Student: The target is small ribosomal subunit protein uS15: MITQEEQQKIIDRFGNGPNDTGTPEVQIAIFTKRIEHLTEHLEDHPNDNSTRQGLLDLVGKRRRLLNYLQENEIERYRTIRDELELRK

The starting design is a 92-residue minibinder: SKEFEKLLNEFLSVKDVDSASPEGVKKYVKFLTSKEMKKMIKKFEDKLEAKRLAKLVEKLKKAEKNGASEKEIKKAIARILIILQVVIKSSQ

Co-folded model of the target and the binder:
Amino acid sequence: MITQEEQQKIIDRFGNGPNDTGTPEVQIAIFTKRIEHLTEHLEDHPNDNSTRQGLLDLVGKRRRLLNYLQENEIERYRTIRDELELRK
Amino acid sequence: SKEFEKLLNEFLSVKDVDSASPEGVKKYVKFLTSKEMKKMIKKFEDKLEAKRLAKLVEKLKKAEKNGASEKEIKKAIARILIILQVVIKSSQ
């Protein structure tokens, strides 16, 4: 799971204030960290089906936010893609 | 091919690999180790995940060849399912 320290670093880097969890870039970065953690967990526990479903839900949520930025805020999309090294 | 796409959609919809019948396990092994699957994996834009999938498929081939238990085969299939689902969903 993402730690409070990891979350605060994300908010500090991408947010518009110290408690900003609503900005799309903050959400995308939080989802990316959670996806990494759950993927690592599932390598050792591949039959944890509830966790797998949660992982796929996060991947879908992140894709929708990325699509929103790509369609409406292209420079922000390019920035967060590059910052997080996301691939298509 | 139309048959490959049908099998792919079926596999991606699997909720619980542990509940698969022996016939279902054989079907998944054949599907995952097929030439069509290898070709699809090579086409993924995420080359790191493509390499990871290819390695998992080779582990599945070795496990089957070496007479691994049904439990071990199912675990290998489940690992492939997770990564394949993530890669395909990420590219949409």

How does it sit on the target?

Tutor: All the structures and binding effects here are computed, not measured. The binder's fifth helix lies along the target, with Lys75, Ala78 and Ile82 around target Pro46, and Val86 and Lys89 against target Leu55, Leu56 and Val59. Binder Arg79, Gln85 and Ser90 hydrogen-bond to target Glu43, Arg52 and Arg63, respectively, while binder loops reach target Asn47, Arg52 and Lys88. Each design is compared with the template, meaning the best one so far.

Student: Binder Ile82 rests on target Leu42 and Pro46, and Val86 on target Leu55 and Val59. Is Ile82Phe+Val86Met predicted to bind better, worse or the same?

Tutor: Far worse, and no reliable pose emerges. The larger side chains may fit this hydrophobic surface poorly, but neither mutation can be blamed alone.

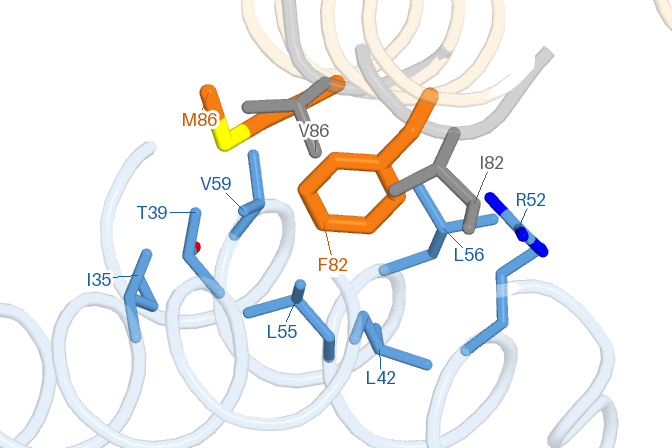
Ile82Phe+Val86Met near target Leu42, Leu55 and Val59, with old side chains gray, new ones orange and target residues blue. Dashes in these pictures mark polar contacts in a single prediction; the discussion ignores those that don't recur across predictions.

Student: The backbone of binder Lys15 hydrogen-bonds to target Arg52, while its neighbor Asp16 has no steady partner. Is Lys15Leu+Asp16Tyr expected to increase affinity?

Tutor: No, a decrease is expected, and the binder's placement becomes uncertain. Replacing two charged residues with more hydrophobic ones may disturb the loop that presents that backbone.

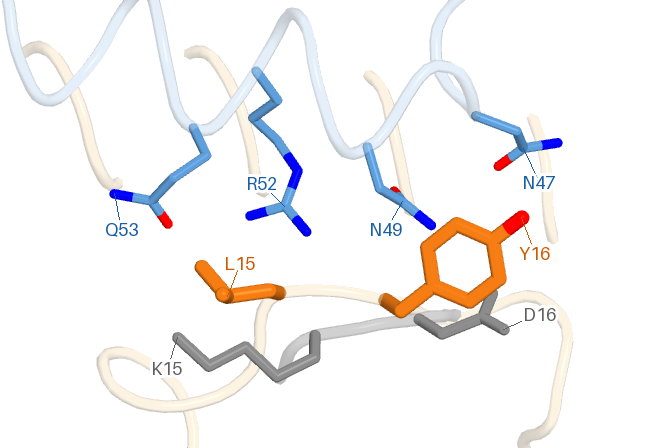
Lys15Leu+Asp16Tyr laid onto the template's pose, near target Asn47, Asn49 and Arg52.

Student: Does Ile82Glu, at the contact with target Leu42 and Pro46, show enhanced predicted affinity?

Tutor: No, greatly diminished, with no dependable pose. Burying a carboxylate against those nonpolar residues would probably strip away its water with little in return.

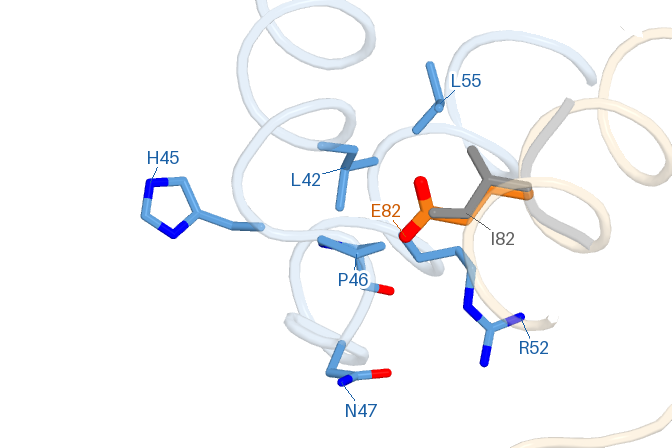
Ile82Glu laid onto the template's pose, near target Leu42, Pro46 and Arg52.

Student: Binder Gln85 hydrogen-bonds to target Arg52. Does Gln85Ile hurt binding?

Tutor: Yes, it is predicted to. Isoleucine only grazes that arginine, and the pose shifts. Binder Leu48 gains contact with target Arg62 and Leu84, and binder Glu49 forms a salt bridge with the same Arg62, but binder Ala78 and Ile82 leave target Pro46. Glutamine's polar tip may help hold the helix in position.

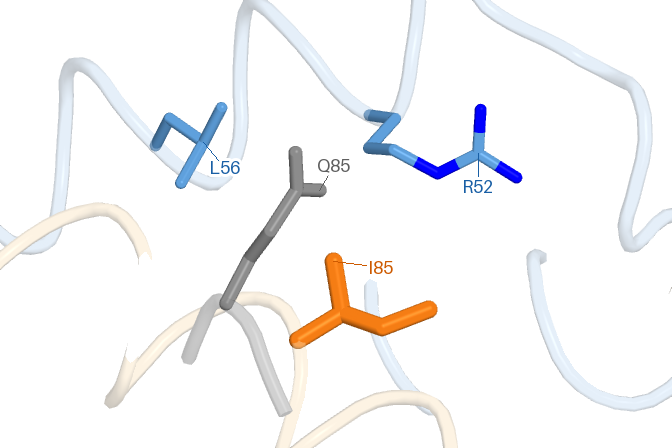
Gln85Ile beside target Arg52 and Leu56.

Student: Binder Lys75 lies against target Pro46. How does Lys75Phe compare with the template?

Tutor: Its predicted binding is far better, so it becomes the template. Phenylalanine meets the same proline, which suggests a better match to an existing partner. Aromatic faces stack well on proline rings, and there is no charge to keep hydrated.

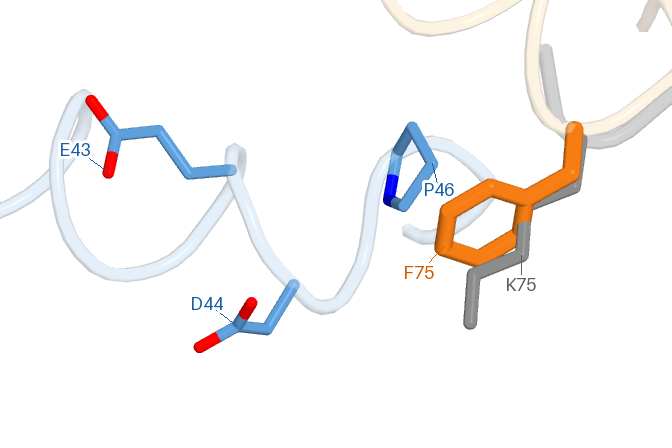
Lys75Phe beside target Glu43, Asp44 and Pro46.

Student: In this template, binder Glu45 touches target Lys88, and Ile82 touches target Leu42, Pro46 and Arg52. Should we expect Glu45Asp+Ile82Ser to raise affinity?

Tutor: No, a large drop is expected, and the binder cannot be placed confidently. Small, polar serine probably leaves the hydrophobic patch uncovered, though the loop mutation may contribute too.

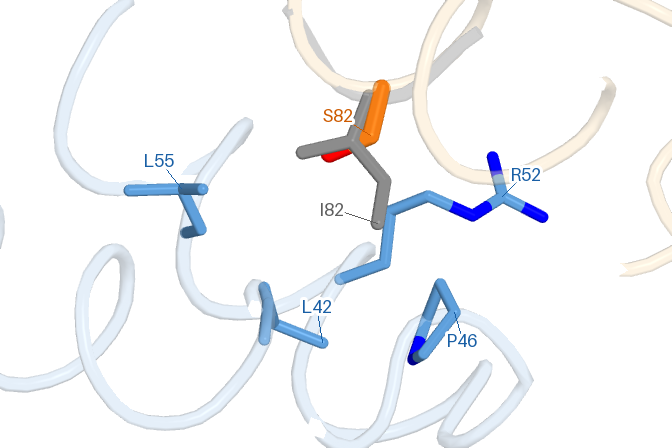
Ile82Ser laid onto the template's pose, near target Leu42, Pro46 and Arg52.

Student: Binder Gln85 now touches target Leu56 as well as bonding to target Arg52. Does Gln85Met enhance affinity?

Tutor: No, computed affinity is diminished. Methionine lies against both residues but makes no hydrogen bond. Elsewhere, binder Phe75 gains target Asp44, and binder Arg79 loses target Pro46. Since isoleucine also falls short, the amide seems to offer something here that nonpolar contact does not replace.

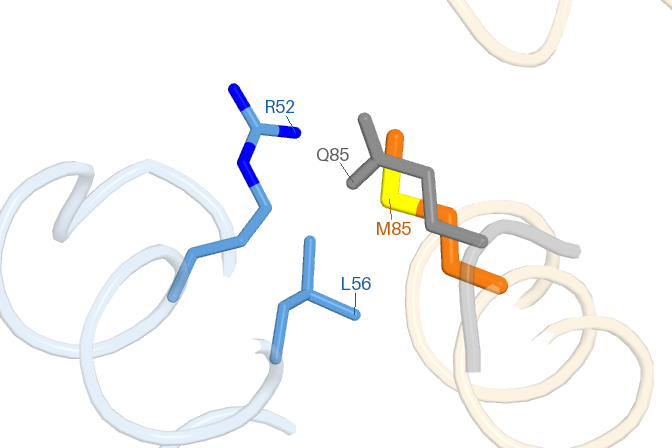
Gln85Met beside target Arg52 and Leu56.

Student: Gln92, at the binder's end, only brushes target Arg63 and Asn67. Does Gln92Tyr hurt binding?

Tutor: No, predicted binding is essentially unchanged, and the template stays. Tyrosine just skims target Arg63, so its ring probably finds little surface to cover.

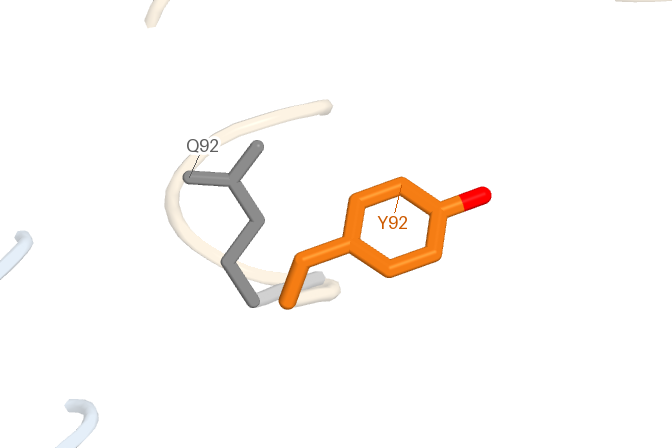
Gln92Tyr, with no target residue close enough to be drawn.

Student: And with Gln92Thr replacing that same lightly touching glutamine, is binding better, worse or the same?

Tutor: About the same in the prediction, so glutamine is kept. Threonine also makes only a glancing contact with target Arg63. Similar results for a large and a small side chain suggest that this position contributes little.

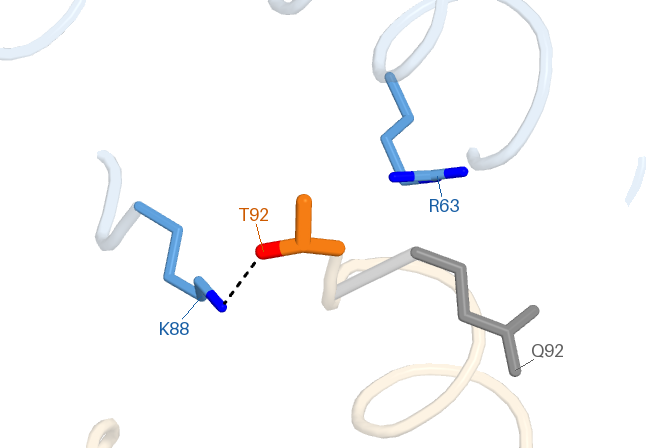
Gln92Thr near target Arg63 and Lys88.

Student: Binder Arg79 hydrogen-bonds to the backbone of target Glu43 and leans on target Pro46, while Glu45 meets target Lys88. Is Glu45Asp+Arg79Ile expected to increase affinity?

Tutor: No, a decrease is expected. The aspartate forms a salt bridge with target Arg87, and the isoleucine keeps the proline contact but loses the hydrogen bond. Binder Gln85 also loses its bond to target Arg52, and binder Lys89 leaves target Leu56. These losses plausibly outweigh the new bridge, though the two mutations' effects cannot be separated.

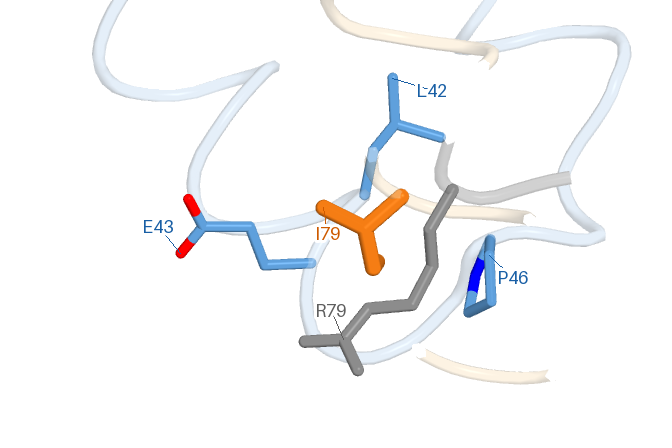
Arg79Ile beside target Leu42, Glu43 and Pro46.

Student: Back at binder Lys15, whose backbone bonds to target Arg52, does Lys15Tyr show enhanced affinity?

Tutor: No, modelled affinity is sharply diminished. Tyrosine lies against that arginine without the backbone bond, and binder Lys89 loses target Leu56. Together with the earlier design containing leucine here, this hints that hydrophobic side chains change how the loop sits.

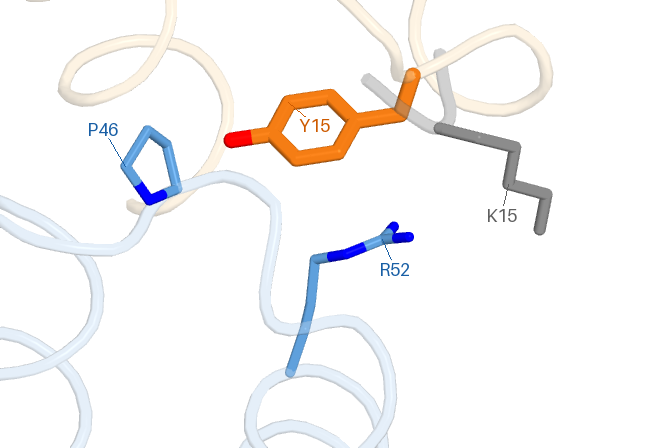
Lys15Tyr near target Pro46 and Arg52, with the old binder laid onto the new pose.

Student: Does Arg79Leu alone hurt binding, given the arginine's contacts with target Glu43 and Pro46?

Tutor: Yes, it severely hurts predicted binding, and no trustworthy pose remains. Like isoleucine, leucine has no side-chain donor for the target's backbone, so arginine's reach and polar end probably matter. The contacts do not explain why this design suffers more than the double mutant.

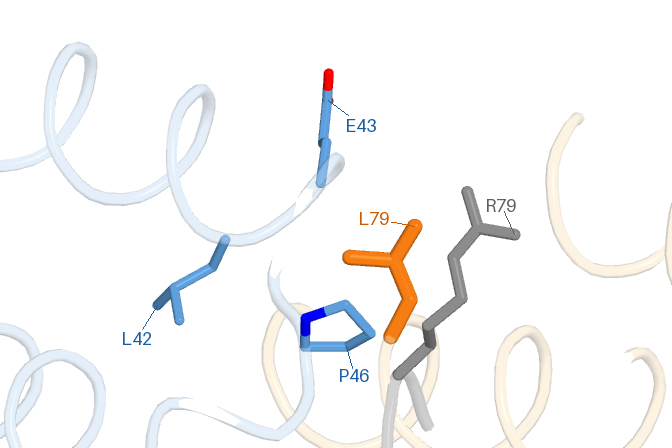
Arg79Leu beside target Leu42, Glu43 and Pro46.

Student: Ile82Ala trims the side chain that meets target Leu42, Pro46 and Arg52. Is it better, worse or the same?

Tutor: Far worse by prediction, with no well-defined placement. Alanine is nonpolar and suits a helix, so the likely problem is too little bulk to cover the patch.

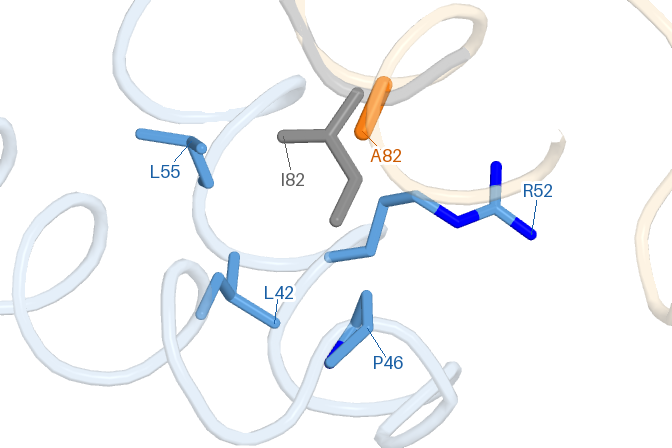
Ile82Ala laid onto the template's pose, near target Leu42, Pro46 and Arg52.

Student: Binder Val86 sits against target Leu55 in this template. Would Val86Ala be expected to increase affinity?

Tutor: No, a large decrease is expected, and the pose is unresolved. Valine lies one helical turn from binder Ile82, and the two probably form a continuous hydrophobic ridge in which alanine leaves a gap.

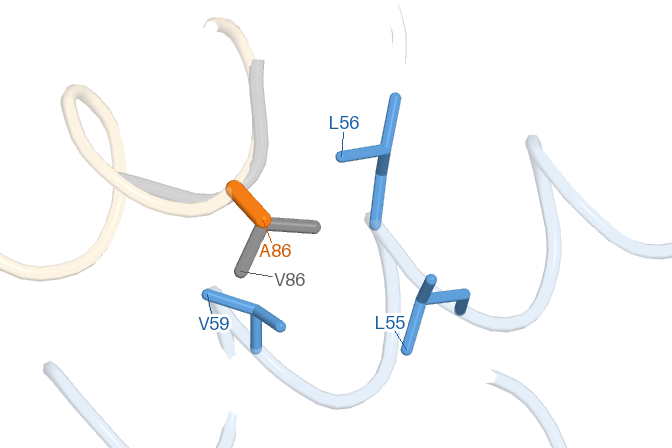
Val86Ala laid onto the template's pose, near target Leu55, Leu56 and Val59.

Student: Binder Lys89 stretches across target Leu56 and Val59. Does Lys89Gly enhance affinity over the template?

Tutor: No, predicted affinity is much diminished. Glycine scarcely reaches target Val59 and Arg63. Lysine's long carbon chain probably serves as a hydrophobic contact despite its charged tip, and glycine may also loosen the helix.

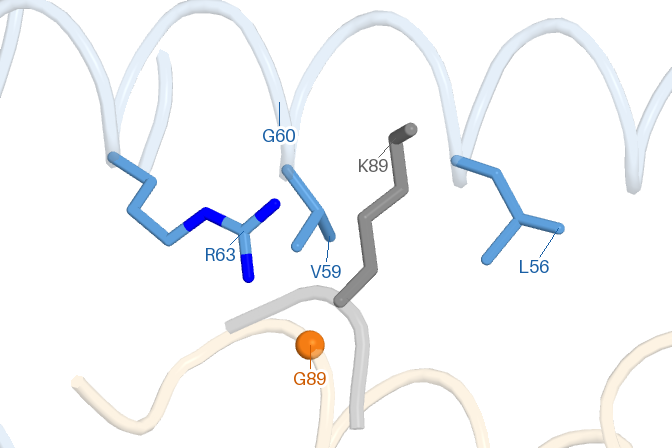
Lys89Gly near target Leu56, Val59, Gly60 and Arg63.

Student: Binder Ser90 has a backbone hydrogen bond with target Arg63. Does Ser90Asp hurt binding?

Tutor: No, it is predicted to help, and it joins Lys75Phe in the template. Aspartate keeps that bond, touches target Val59 and forms salt bridges with target Arg62 and Arg63. The pose shifts: binder Leu48 meets target Arg62 and Leu84, and binder Lys47 approaches target Arg63. Meanwhile binder Phe75 and Ala78 leave target Pro46, and binder Lys15 loses its bond to target Arg52. Pairing a negative charge with two arginines appears to outweigh those losses.

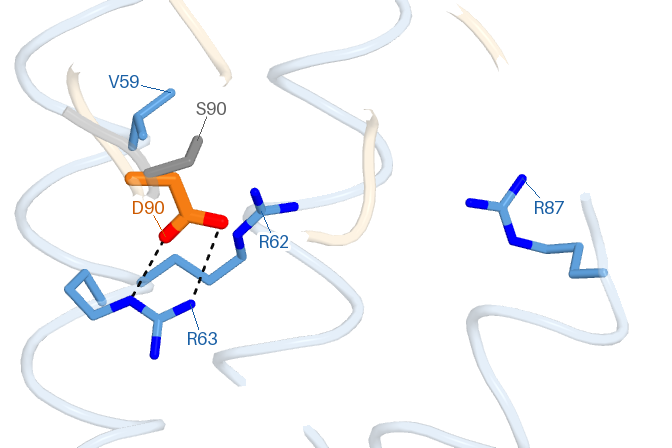
Ser90Asp beside target Val59, Arg62 and Arg63.

Student: That leaves binder Lys47 near the like charge of target Arg63, while binder Lys51 hardly touches target Glu85. Is Lys47Met+Lys51Asp better, worse or the same?

Tutor: Predicted binding is better, and both mutations enter the template. Methionine grazes target Lys88, while aspartate lies against that lysine and forms a salt bridge. The pose moves again, giving hydrogen bonds from binder Lys15, Asp18 and Glu45 to target Asn49, Asn47 and Lys88, respectively. Binder Leu48 leaves target Arg62 and Leu84, and binder Phe75 leaves target Glu43. Less repulsion and the new charge pair could both help, but neither mutation is tested alone.

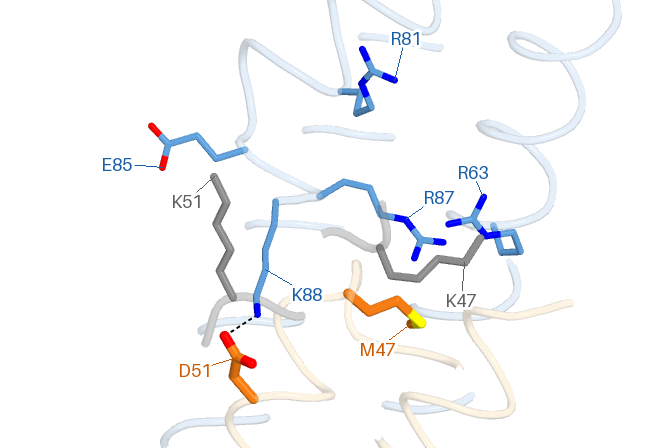
Lys47Met+Lys51Asp near target Arg63, Glu85 and Lys88.

Student: Binder Ile82 still contacts target Leu42, Pro46 and Arg52. Is Ile82Trp expected to increase affinity?

Tutor: No real change is expected, so isoleucine stays. Tryptophan keeps those partners and adds target Thr39 and Leu55. Binder Val17 gains a backbone bond to target Asn47, while binder Arg79 switches its salt bridge from target Asp44 to Glu43 and leaves the proline. The site apparently accepts a large hydrophobic group in this template without rewarding it, so size at position 82 may not explain the earlier Ile82Phe+Val86Met result.

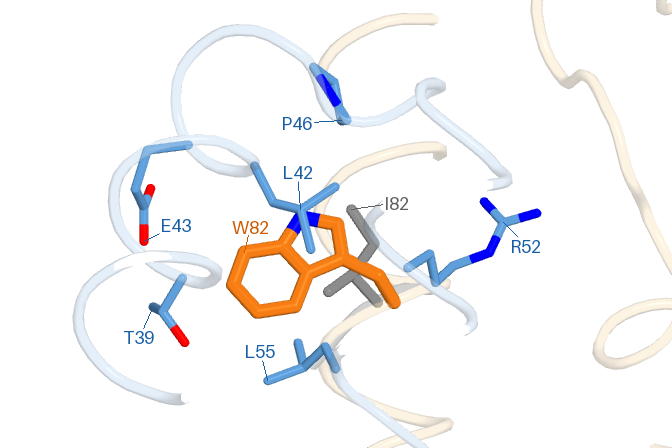
Ile82Trp among target Thr39, Leu42, Pro46, Arg52 and Leu55.

Student: Binder Asp90 pairs with target Arg62 and Arg63 and touches target Val59. Does Asp90Trp hurt binding?

Tutor: Yes, predicted binding suffers greatly. Tryptophan rests on target Val59, Arg62 and Leu66, but the salt bridges and backbone bond disappear, and binder Lys89 loses target Gly60. A bulky neutral ring seems a poor substitute for a compact negative charge here.

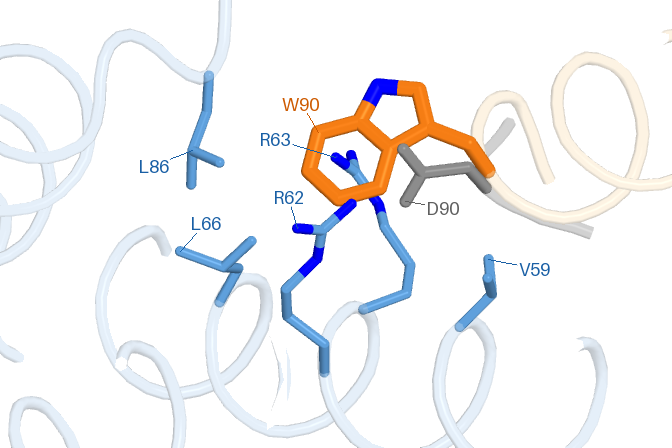
Asp90Trp beside target Val59, Arg62, Arg63 and Leu66.

Student: Which design comes out best overall?

Tutor: The one carrying Lys47Met+Lys51Asp+Lys75Phe+Ser90Asp, which has a confidently modelled interface and is predicted to bind far better than the start. Its sequence is: SKEFEKLLNEFLSVKDVDSASPEGVKKYVKFLTSKEMKKMIKKFEDMLEADRLAKLVEKLKKAEKNGASEKEIKFAIARILIILQVVIKDSQ

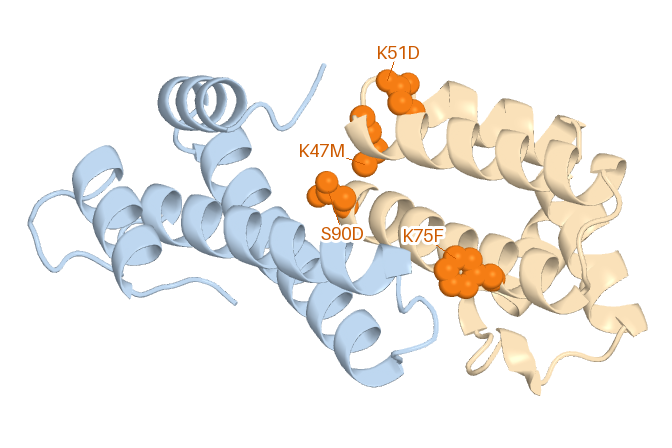
The whole final complex, with the target pale blue, the binder pale orange and side chains that differ from the start as orange spheres.

Student: So what does this target want from a binder?

Tutor: The predictions favor a helix that covers the target's hydrophobic stretch from Leu42 and Pro46 to Leu55, Leu56 and Val59. On the binder, that means an aromatic ring at 75, a substantial hydrophobic side chain at 82, valine at 86 and a long side chain such as lysine at 89. They also favor arginine at 79, reaching the backbone of target Glu43, and glutamine at 85, although its hydrogen bond to target Arg52 is absent from the final pose.

Toward the target's basic end, they favor aspartate at binder position 90 for target Arg62 and Arg63, and the binder pair Met47 and Asp51 near target Lys88. Binder position 92 appears tolerant. The mutations to avoid, by these predictions, are those that shrink 82, 86 or 89, put a charge at 82, or bring hydrophobic replacements to 79, 85, 90 or the loop at 15.